# Editing an antibody against a bacterial PadR protein

The target is a bacterial transcription regulator PadR N-terminal domain-containing protein.

Target sequence: MKRLRKPSPQAVSLFAALVLSPSEWRHGYDLSRETGLSSGTLYPLLARWKSAGFLDAEWRASAEAGRPPRQVYRLTAEGLAAARAATRARLPTTTFKEVTA

Starting antibody Fv, with heavy (HC) and light (LC) chains each numbered sequentially: VH: EVQLVESGGGVVQPGRSLRLSCAASGFTFSSYEMHWVRQAPGKGLEWVAVIFFDGSFKYYADSVKGRFTISRDNSKSTLYLQMNNLRAEDTAVYYCARLVPSGDILFVTDDQVRAYWGQGTLVTVSS VL: QSVLTQPPSVSAAPGQKVTISCSGSSSNIGEYSVSWYQQLPGTAPKLLIYDDDERPSGIPDRFSGSKSGTSATLGITGLQTGDEADYYCGTNGGNKLTGVFGGGTKLTVL

In silico complex, binder last:
Amino acid sequence: MKRLRKPSPQAVSLFAALVLSPSEWRHGYDLSRETGLSSGTLYPLLARWKSAGFLDAEWRASAEAGRPPRQVYRLTAEGLAAARAATRARLPTTTFKEVTA
Amino acid sequence: EVQLVESGGGVVQPGRSLRLSCAASGFTFSSYEMHWVRQAPGKGLEWVAVIFFDGSFKYYADSVKGRFTISRDNSKSTLYLQMNNLRAEDTAVYYCARLVPSGDILFVTDDQVRAYWGQGTLVTVSS
Amino acid sequence: QSVLTQPPSVSAAPGQKVTISCSGSSSNIGEYSVSWYQQLPGTAPKLLIYDDDERPSGIPDRFSGSKSGTSATLGITGLQTGDEADYYCGTNGGNKLTGVFGGGTKLTVL
């Protein structure tokens, strides 16, 4: 029913930042720094992935007093499956893994 | 069974305003980005605006930025375009569209990658 | 002028094949997926190709798409008189929400 589309480099970069510690909640600004994606690219992507069910988002109090709360993000189970499928789609031909959706 | 039905077009003088509506049915409206695309008589397609599924992001073509506002009411499955300070060059058929999702959405069903367009509503800006 | 460049017109005989080009840049076609639309006279556009080379259900395989670098191509084989239409390329914005369309190509089947 669902099928995998060819992932964009931006999508692969963000998946890579999230997949190695999938239980860890991540701030958008840390993700921007780690991926090199600008805020104008990153935040619409995060919003799309949340809408698609790939991410959970929660509000957290800022570590610095007087700053507004910020959203943190984590892959859902579906998002983790998508991340692993997208990473396998970009592996060299010498290594194969089963794609699941 | 997916339907997009535009309304609100008409003849107006330059400098006036119009509000277009698009009634959506046959799909979960709140799960999709929605677009306005226009076509001047005898001319090609021109993208006008997009609104994110929850209204969190809105983007406009330079030709309409500052004059047009896209909005949506997910509880009514309705998309809007507020057009202020209309000019003669805004004369066009205006289409409401659900286009193929961004490539950031990696897993899709066949229905999610279908595009749907309304019949269009004509806006004529003339003195 | 459109950011995506298409020839203004192409023509071919019934049964022949034709290609329609769409030239862009690294910031649009090079970075984002290409879609192709058919607009028959007096009607709304219809999606023919998405994600550079995919056909939605119901589009016959005589329509094909490809992309190389900053250019995309729509191929139509077995031309029929009913294929006379305007054809538009467009990008879906990828990680951005904005879209662009090419200027359109009028196909005449002679």

All structures and binding effects here are computed predictions, not measurements.

## The HC loops and their LC neighbors

Problem: Is the mutant with HC Tyr59 to His, HC Phe107 to Leu and HC Val108 to Ile predicted to strengthen or weaken binding?

Solution: Predicted to weaken it, so the starting design stays. In CDR-H3, HC Leu107 still meets target Lys2, Leu4, Phe54 and Ala82, but may fill that largely hydrophobic patch less well than a ring. HC Ile108 keeps the backbone hydrogen bond to target Arg3 but stops packing against it, and HC His59 loses a faint contact with target Pro44.

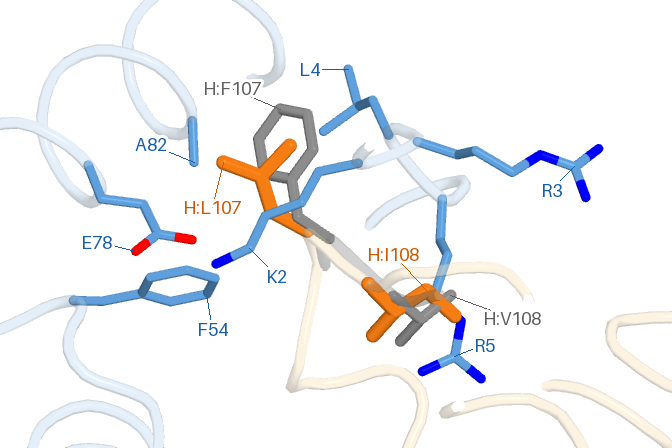
HC Phe107 to Leu and HC Val108 to Ile near target Arg3, Leu4 and Phe54, with old side chains gray, new ones orange and target residues blue. Only one of the repeated predictions is pictured each time, with dashes for its possible hydrogen bonds; some don't hold up in repeat predictions, and the text doesn't count them.

Problem: Is combining HC Phe52 to Asn, HC Asp104 to Leu and LC Glu31 to Gly likely to strengthen binding?

Solution: No, it probably weakens it greatly. The mutant has no reliable modelled pose, leaving only the old contacts as clues. HC Phe52 covers target Pro44, Ala47 and Arg48, while HC Asp104 pairs with Arg48. Removing both ring and charge may undermine the hold on this helix.

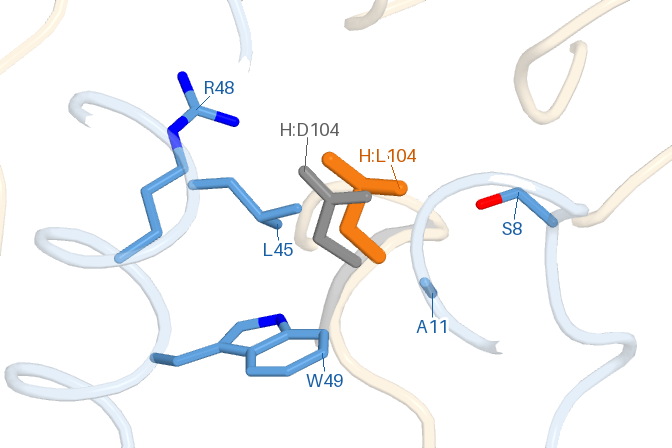
HC Asp104 to Leu beside target Leu45, Arg48 and Trp49.

Problem: How do HC Phe57 to Trp, HC Asp110 to Thr and LC Gly94 to Pro rate as a modification to binding?

Solution: Harmful, most likely. In CDR-H2, HC Trp57 keeps target Tyr43 and Pro44 but loses Ala47, and the other edits remove marginal contacts. New contacts form elsewhere, but apparently cannot offset lost polar links from CDR-H3 to target Arg5 and Arg48.

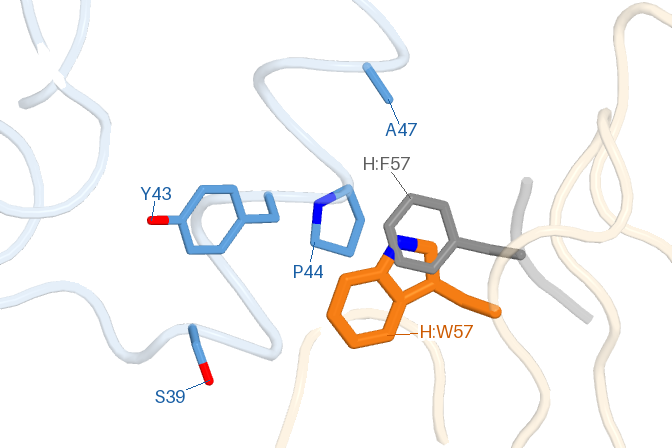
HC Phe57 to Trp beside target Tyr43, Pro44 and Ala47.

## CDR-H3 between target Arg5 and Arg48

Problem: Does HC Gly103 to Pro help, hurt or make no difference?

Solution: It is predicted to help, and becomes the best design so far. Glycine grazes target Arg5, and proline grazes Arg5 and Lys6, so contacts explain little. Proline restricts the backbone and may hold the loop nearer its bound shape.

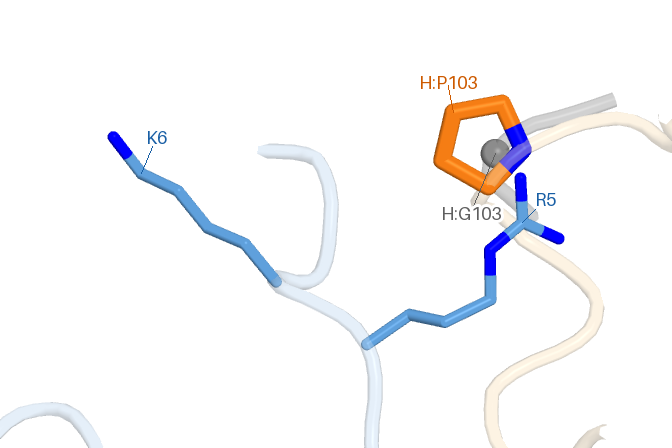
HC Gly103 to Pro beside target Arg5 and Lys6.

Problem: Do HC Ser102 to Pro, HC Gln112 to Glu and LC Glu31 to Asp damage the interface?

Solution: Yes, predicted binding suffers. HC Pro102 keeps the backbone bond to target Arg5 but lacks serine's hydroxyl, and the hydrogen bond to target Arg48 disappears. The shorter LC Asp31 loses a hydrogen bond to target Gln10, while HC Glu112 only brushes target Lys2. No single edit can be blamed.

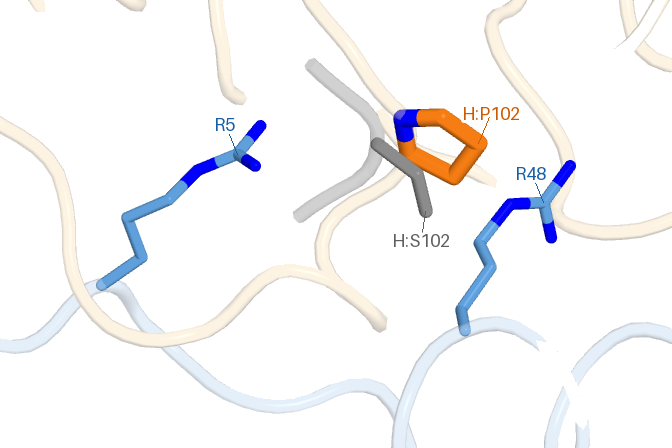
HC Ser102 to Pro beside target Arg5 and Arg48.

Problem: Is the mutant with HC Ile105 to Val, LC Glu31 to Asp and LC Lys96 to Pro predicted to strengthen or weaken binding?

Solution: Predicted to strengthen it, and all three edits join the best design so far. HC Val105 preserves the contacts with target Arg5 and Arg48, and this time LC Asp31 bonds to target Gln10. In CDR-L3, LC Pro96 gains packing against target Thr41, as does LC Leu97 against target Pro44. HC Tyr59 also bonds to the backbone of target Gly40. This broader coverage may outweigh the loss of links from HC Ser102 and HC Asp104 to target Arg48.

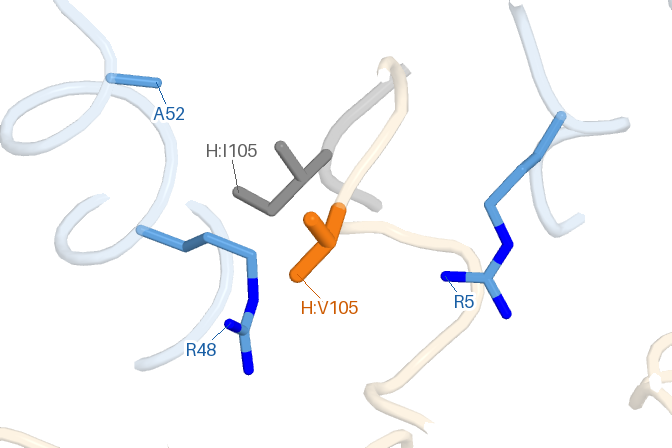
HC Ile105 to Val beside target Arg5, Arg48 and Ala52.

## The target's helices and hydrophobic patches

Problem: Is combining HC Phe52 to Ile, HC Phe107 to Trp and LC Asp51 to Glu likely to strengthen binding?

Solution: No, it probably weakens it greatly. HC Ile52 only skims target Ala47 and Arg48, where the ring sat snugly. The bulkier HC Trp107 reaches target Arg3 and Ala85 but loses Phe54. LC Glu51 adds a salt bridge to target Arg3, while LC Tyr50 loses its bond there. The additions apparently cannot replace the original aromatic fit.

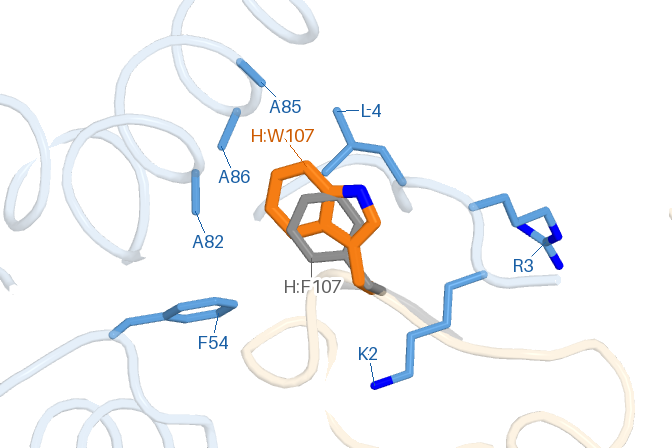
HC Phe107 to Trp among target Leu4, Phe54, Ala82 and Ala85.

Problem: How would you rate HC Asp104 to Trp, HC Val113 to Lys and LC Asn95 to Tyr for binding?

Solution: Very harmful, most likely. The new contacts are unknown because the complex cannot be placed with confidence. HC Asp104 is the most engaged of the replaced residues, bonding to target Ser8 and Trp49 and resting against Leu45. Tryptophan may be too large there, though the other edits could contribute.

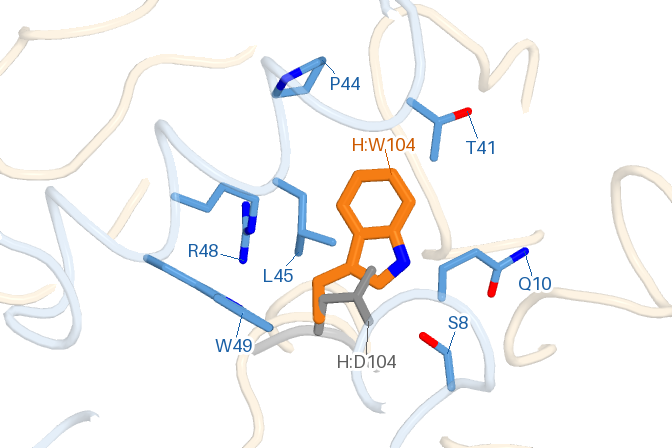
HC Asp104 to Trp near target Ser8, Leu45 and Trp49.

Problem: Do HC Glu33 to Ala, HC Val105 to Asp and HC Leu106 to Gly help, hurt or make no difference?

Solution: They are predicted to hurt badly. HC Ala33 gives up the salt bridge to target Arg48, although HC Asp105 forms another. HC Gly106 has no side chain to cover target Pro7 and Phe15. Backbone bonds to target Arg5 vanish, and HC Phe107 leaves target Phe54 and Ala82, suggesting that the loop comes unseated.

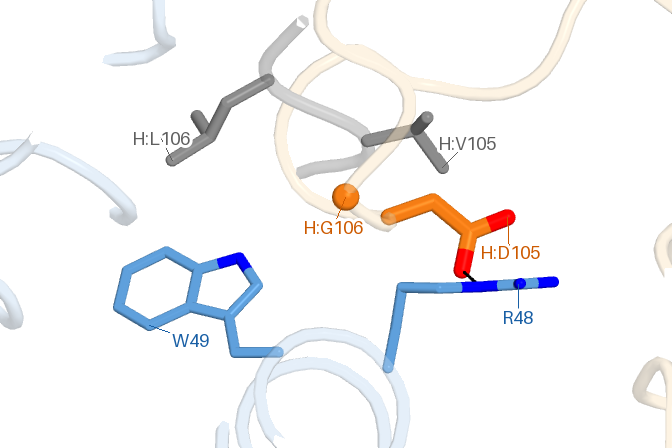
HC Leu106 to Gly and HC Val105 to Asp near target Arg48 and Trp49, with the old binder overlaid on the new pose.

Problem: Do HC Glu33 to Gln, HC Phe57 to Trp and HC Tyr59 to Ile damage the interface?

Solution: No, predicted binding holds about level, and the edits are not kept. Neutral HC Gln33 loses the salt bridge to target Arg48, and HC Ile59 loses the bond to target Gly40. HC Trp57 trades target Ala47 for Gly40. The contacts do not explain why these losses cost so little.

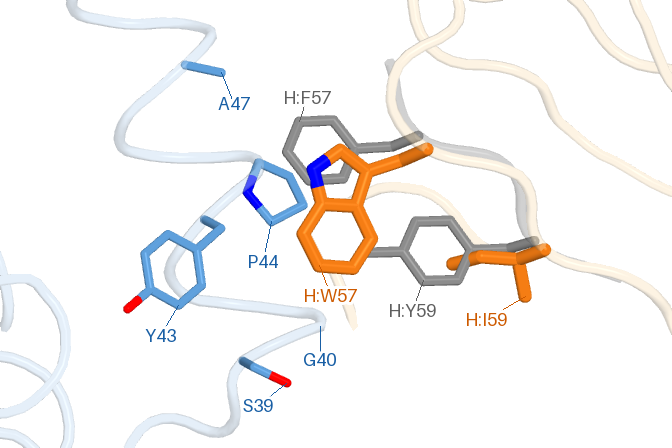
HC Phe57 to Trp and HC Tyr59 to Ile near target Gly40, Tyr43 and Pro44.

Problem: Is the mutant with HC Phe52 to Trp, HC Asp104 to Asn and LC Asp31 to Arg predicted to strengthen or weaken binding?

Solution: Predicted to weaken it sharply. No trustworthy pose emerges, so any explanation is tentative. The larger ring may crowd target Ala47 and Arg48, while removing acids near target Ser8 and Gln10 may make the binder a poorer match for this positively charged site.

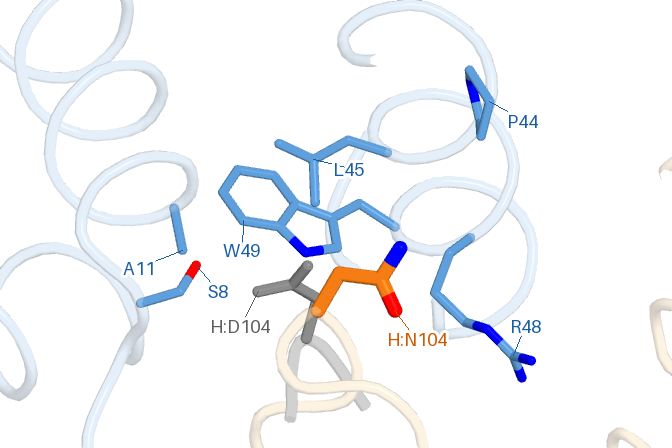
HC Asp104 to Asn near target Ser8, Leu45 and Arg48.

Problem: Is HC Phe57 to Leu likely to strengthen binding?

Solution: No, it is probably neutral, and phenylalanine stays. Leucine keeps target Pro44 but loses Tyr43 and Ala47. Meanwhile, HC Asp104 regains its salt bridge to target Arg48 and LC Pro96 reaches target Pro44, which may compensate.

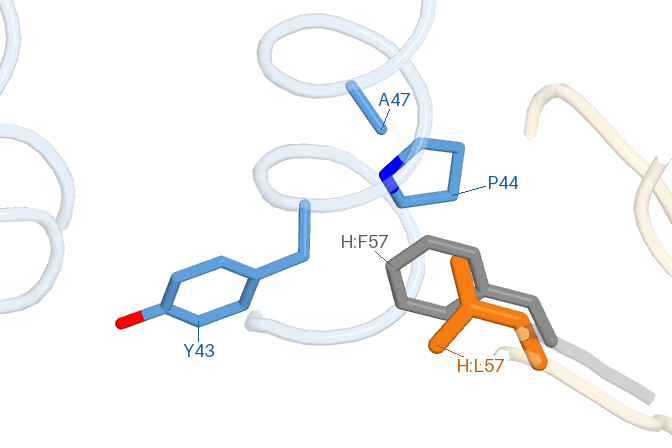
HC Phe57 to Leu beside target Tyr43, Pro44 and Ala47.

Problem: How do HC Pro103 to Gly, HC Phe107 to Tyr and LC Asp31 to Arg rate as a modification to binding?

Solution: Neutral, most likely, so the best design so far stands. HC Tyr107 keeps phenylalanine's partners, as suits a similar ring. LC Arg31 touches target Gln10 without the hydrogen bond, while HC Ser102 regains its bond to target Arg48. HC Gly103 makes the same light contacts as proline, and the other edits may mask any cost of its flexibility.

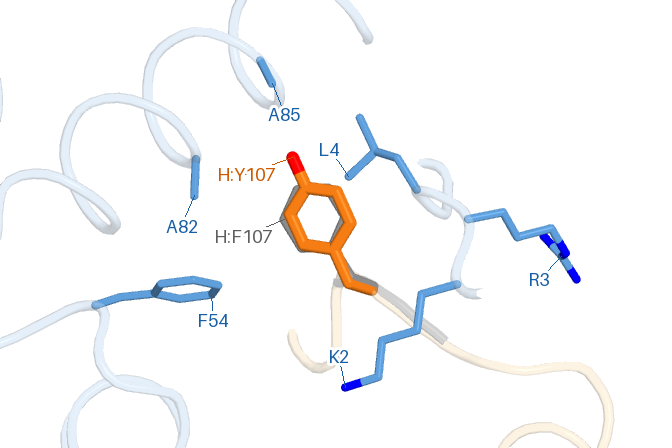
HC Phe107 to Tyr among target Lys2, Leu4, Phe54 and Ala82.

## Polar contacts around target Arg5, Ser8 and Arg48

Problem: Does HC Asp104 to Leu alone help, hurt or make no difference?

Solution: It is predicted to hurt. Leucine adds packing against target Pro44 and Arg48, but its side chain cannot hydrogen bond to target Ser8. LC Asp31 also loses its bond to target Gln10. This isolated edit suggests that a small acid suits the spot better than extra hydrophobic surface.

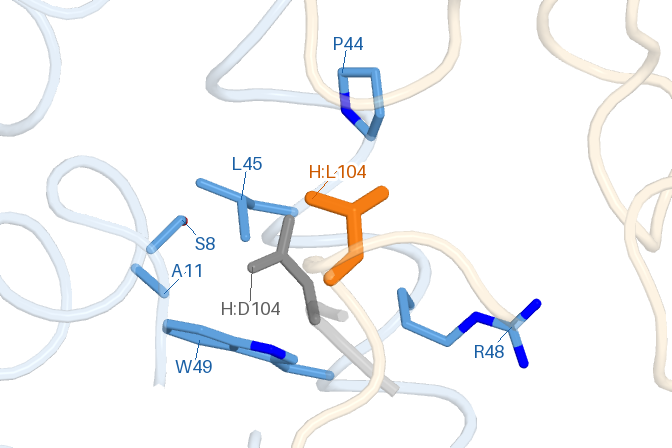
HC Asp104 to Leu among target Ser8, Pro44, Leu45 and Arg48.

Problem: Do HC Ser102 to Met, LC Tyr32 to Ile and LC Asp51 to Asn damage the interface?

Solution: Yes, predicted binding suffers severely. In CDR-L2, uncharged LC Asn51 cannot keep the salt bridge to target Arg5, and LC Ile32 loses its glancing contacts. Other LC links to target Arg3, Gln10 and Thr41 also go. HC Met102 adds packing against target Arg48, apparently too little to make up for the loosened LC.

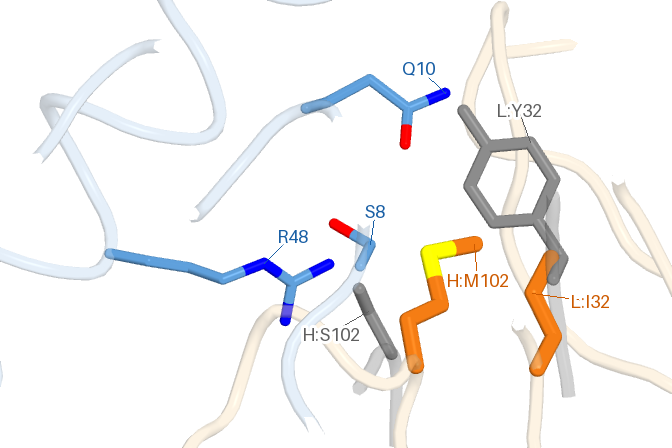
HC Ser102 to Met and LC Tyr32 to Ile near target Ser8, Gln10 and Arg48.

Problem: Is the mutant with HC Glu33 to Asp, HC Ser102 to Pro and LC Gly99 to Arg predicted to strengthen or weaken binding?

Solution: Predicted to strengthen it, and all three edits are kept. HC Asp33 retains the salt bridge to target Arg48, HC Pro102 retains the backbone bond to target Arg5, and LC Arg99 makes no stable target contact, so contacts do not explain the gain. HC Pro102 may stiffen the loop, and unlike in its earlier mutant, it replaces a serine that no longer bonds to target Arg48.

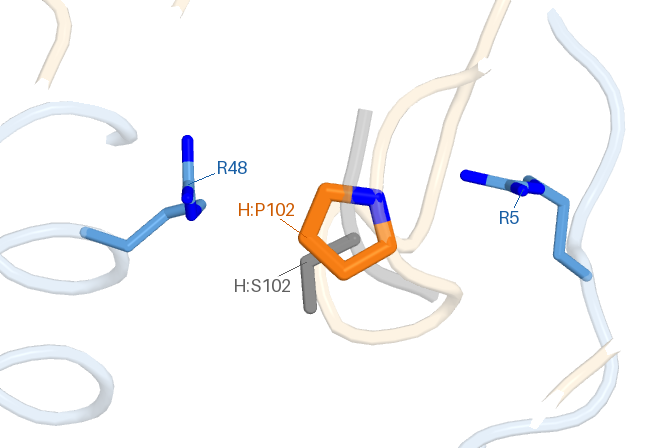
HC Ser102 to Pro near target Arg5 and Arg48.

## The whole interface

The overall best design carries HC Asp33, Pro102, Pro103 and Val105, plus LC Asp31, Pro96 and Arg99. Its predicted binding is far better than the starting design's.

Final sequence: VH: EVQLVESGGGVVQPGRSLRLSCAASGFTFSSYDMHWVRQAPGKGLEWVAVIFFDGSFKYYADSVKGRFTISRDNSKSTLYLQMNNLRAEDTAVYYCARLVPPPDVLFVTDDQVRAYWGQGTLVTVSS VL: QSVLTQPPSVSAAPGQKVTISCSGSSSNIGDYSVSWYQQLPGTAPKLLIYDDDERPSGIPDRFSGSKSGTSATLGITGLQTGDEADYYCGTNGGNPLTRVFGGGTKLTVL

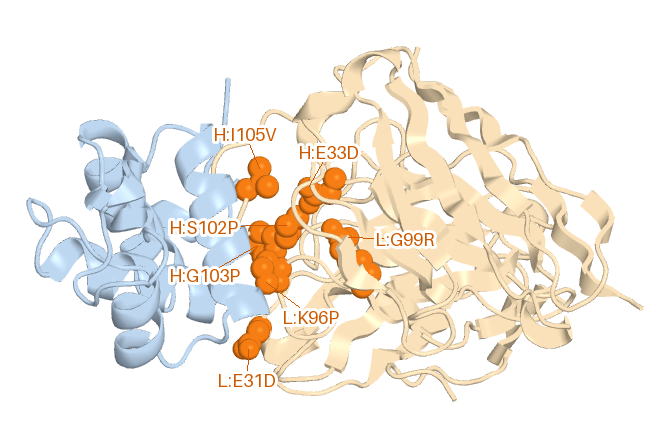
The final complex, with the target pale blue, the binder pale orange and side chains that differ from the start as orange spheres.

The predictions favor a CDR-H3 whose backbone bonds to target Arg3 and Arg5, with proline at HC 103 and possibly HC 102. Hydrophobic side chains appear to anchor it: HC Leu106 against target Pro7 and Phe15, and a phenylalanine-sized ring at HC 107 against target Leu4, Phe54 and Ala82.

They also favor acids at HC 33 for target Arg48, LC 51 for target Arg3 and Arg5, and HC 104 for target Ser8. Along the target helix from Gly40 to Ser51, the favored design keeps HC Phe52 and adds packing from CDR-L3, while HC 57 tolerates leucine.

The clearest thing to avoid is trading HC Asp104 for a hydrophobic residue. Replacing HC Phe52, stripping the side chain from HC Leu106 and neutralizing LC Asp51 all accompany large predicted losses too, though only ever alongside other edits.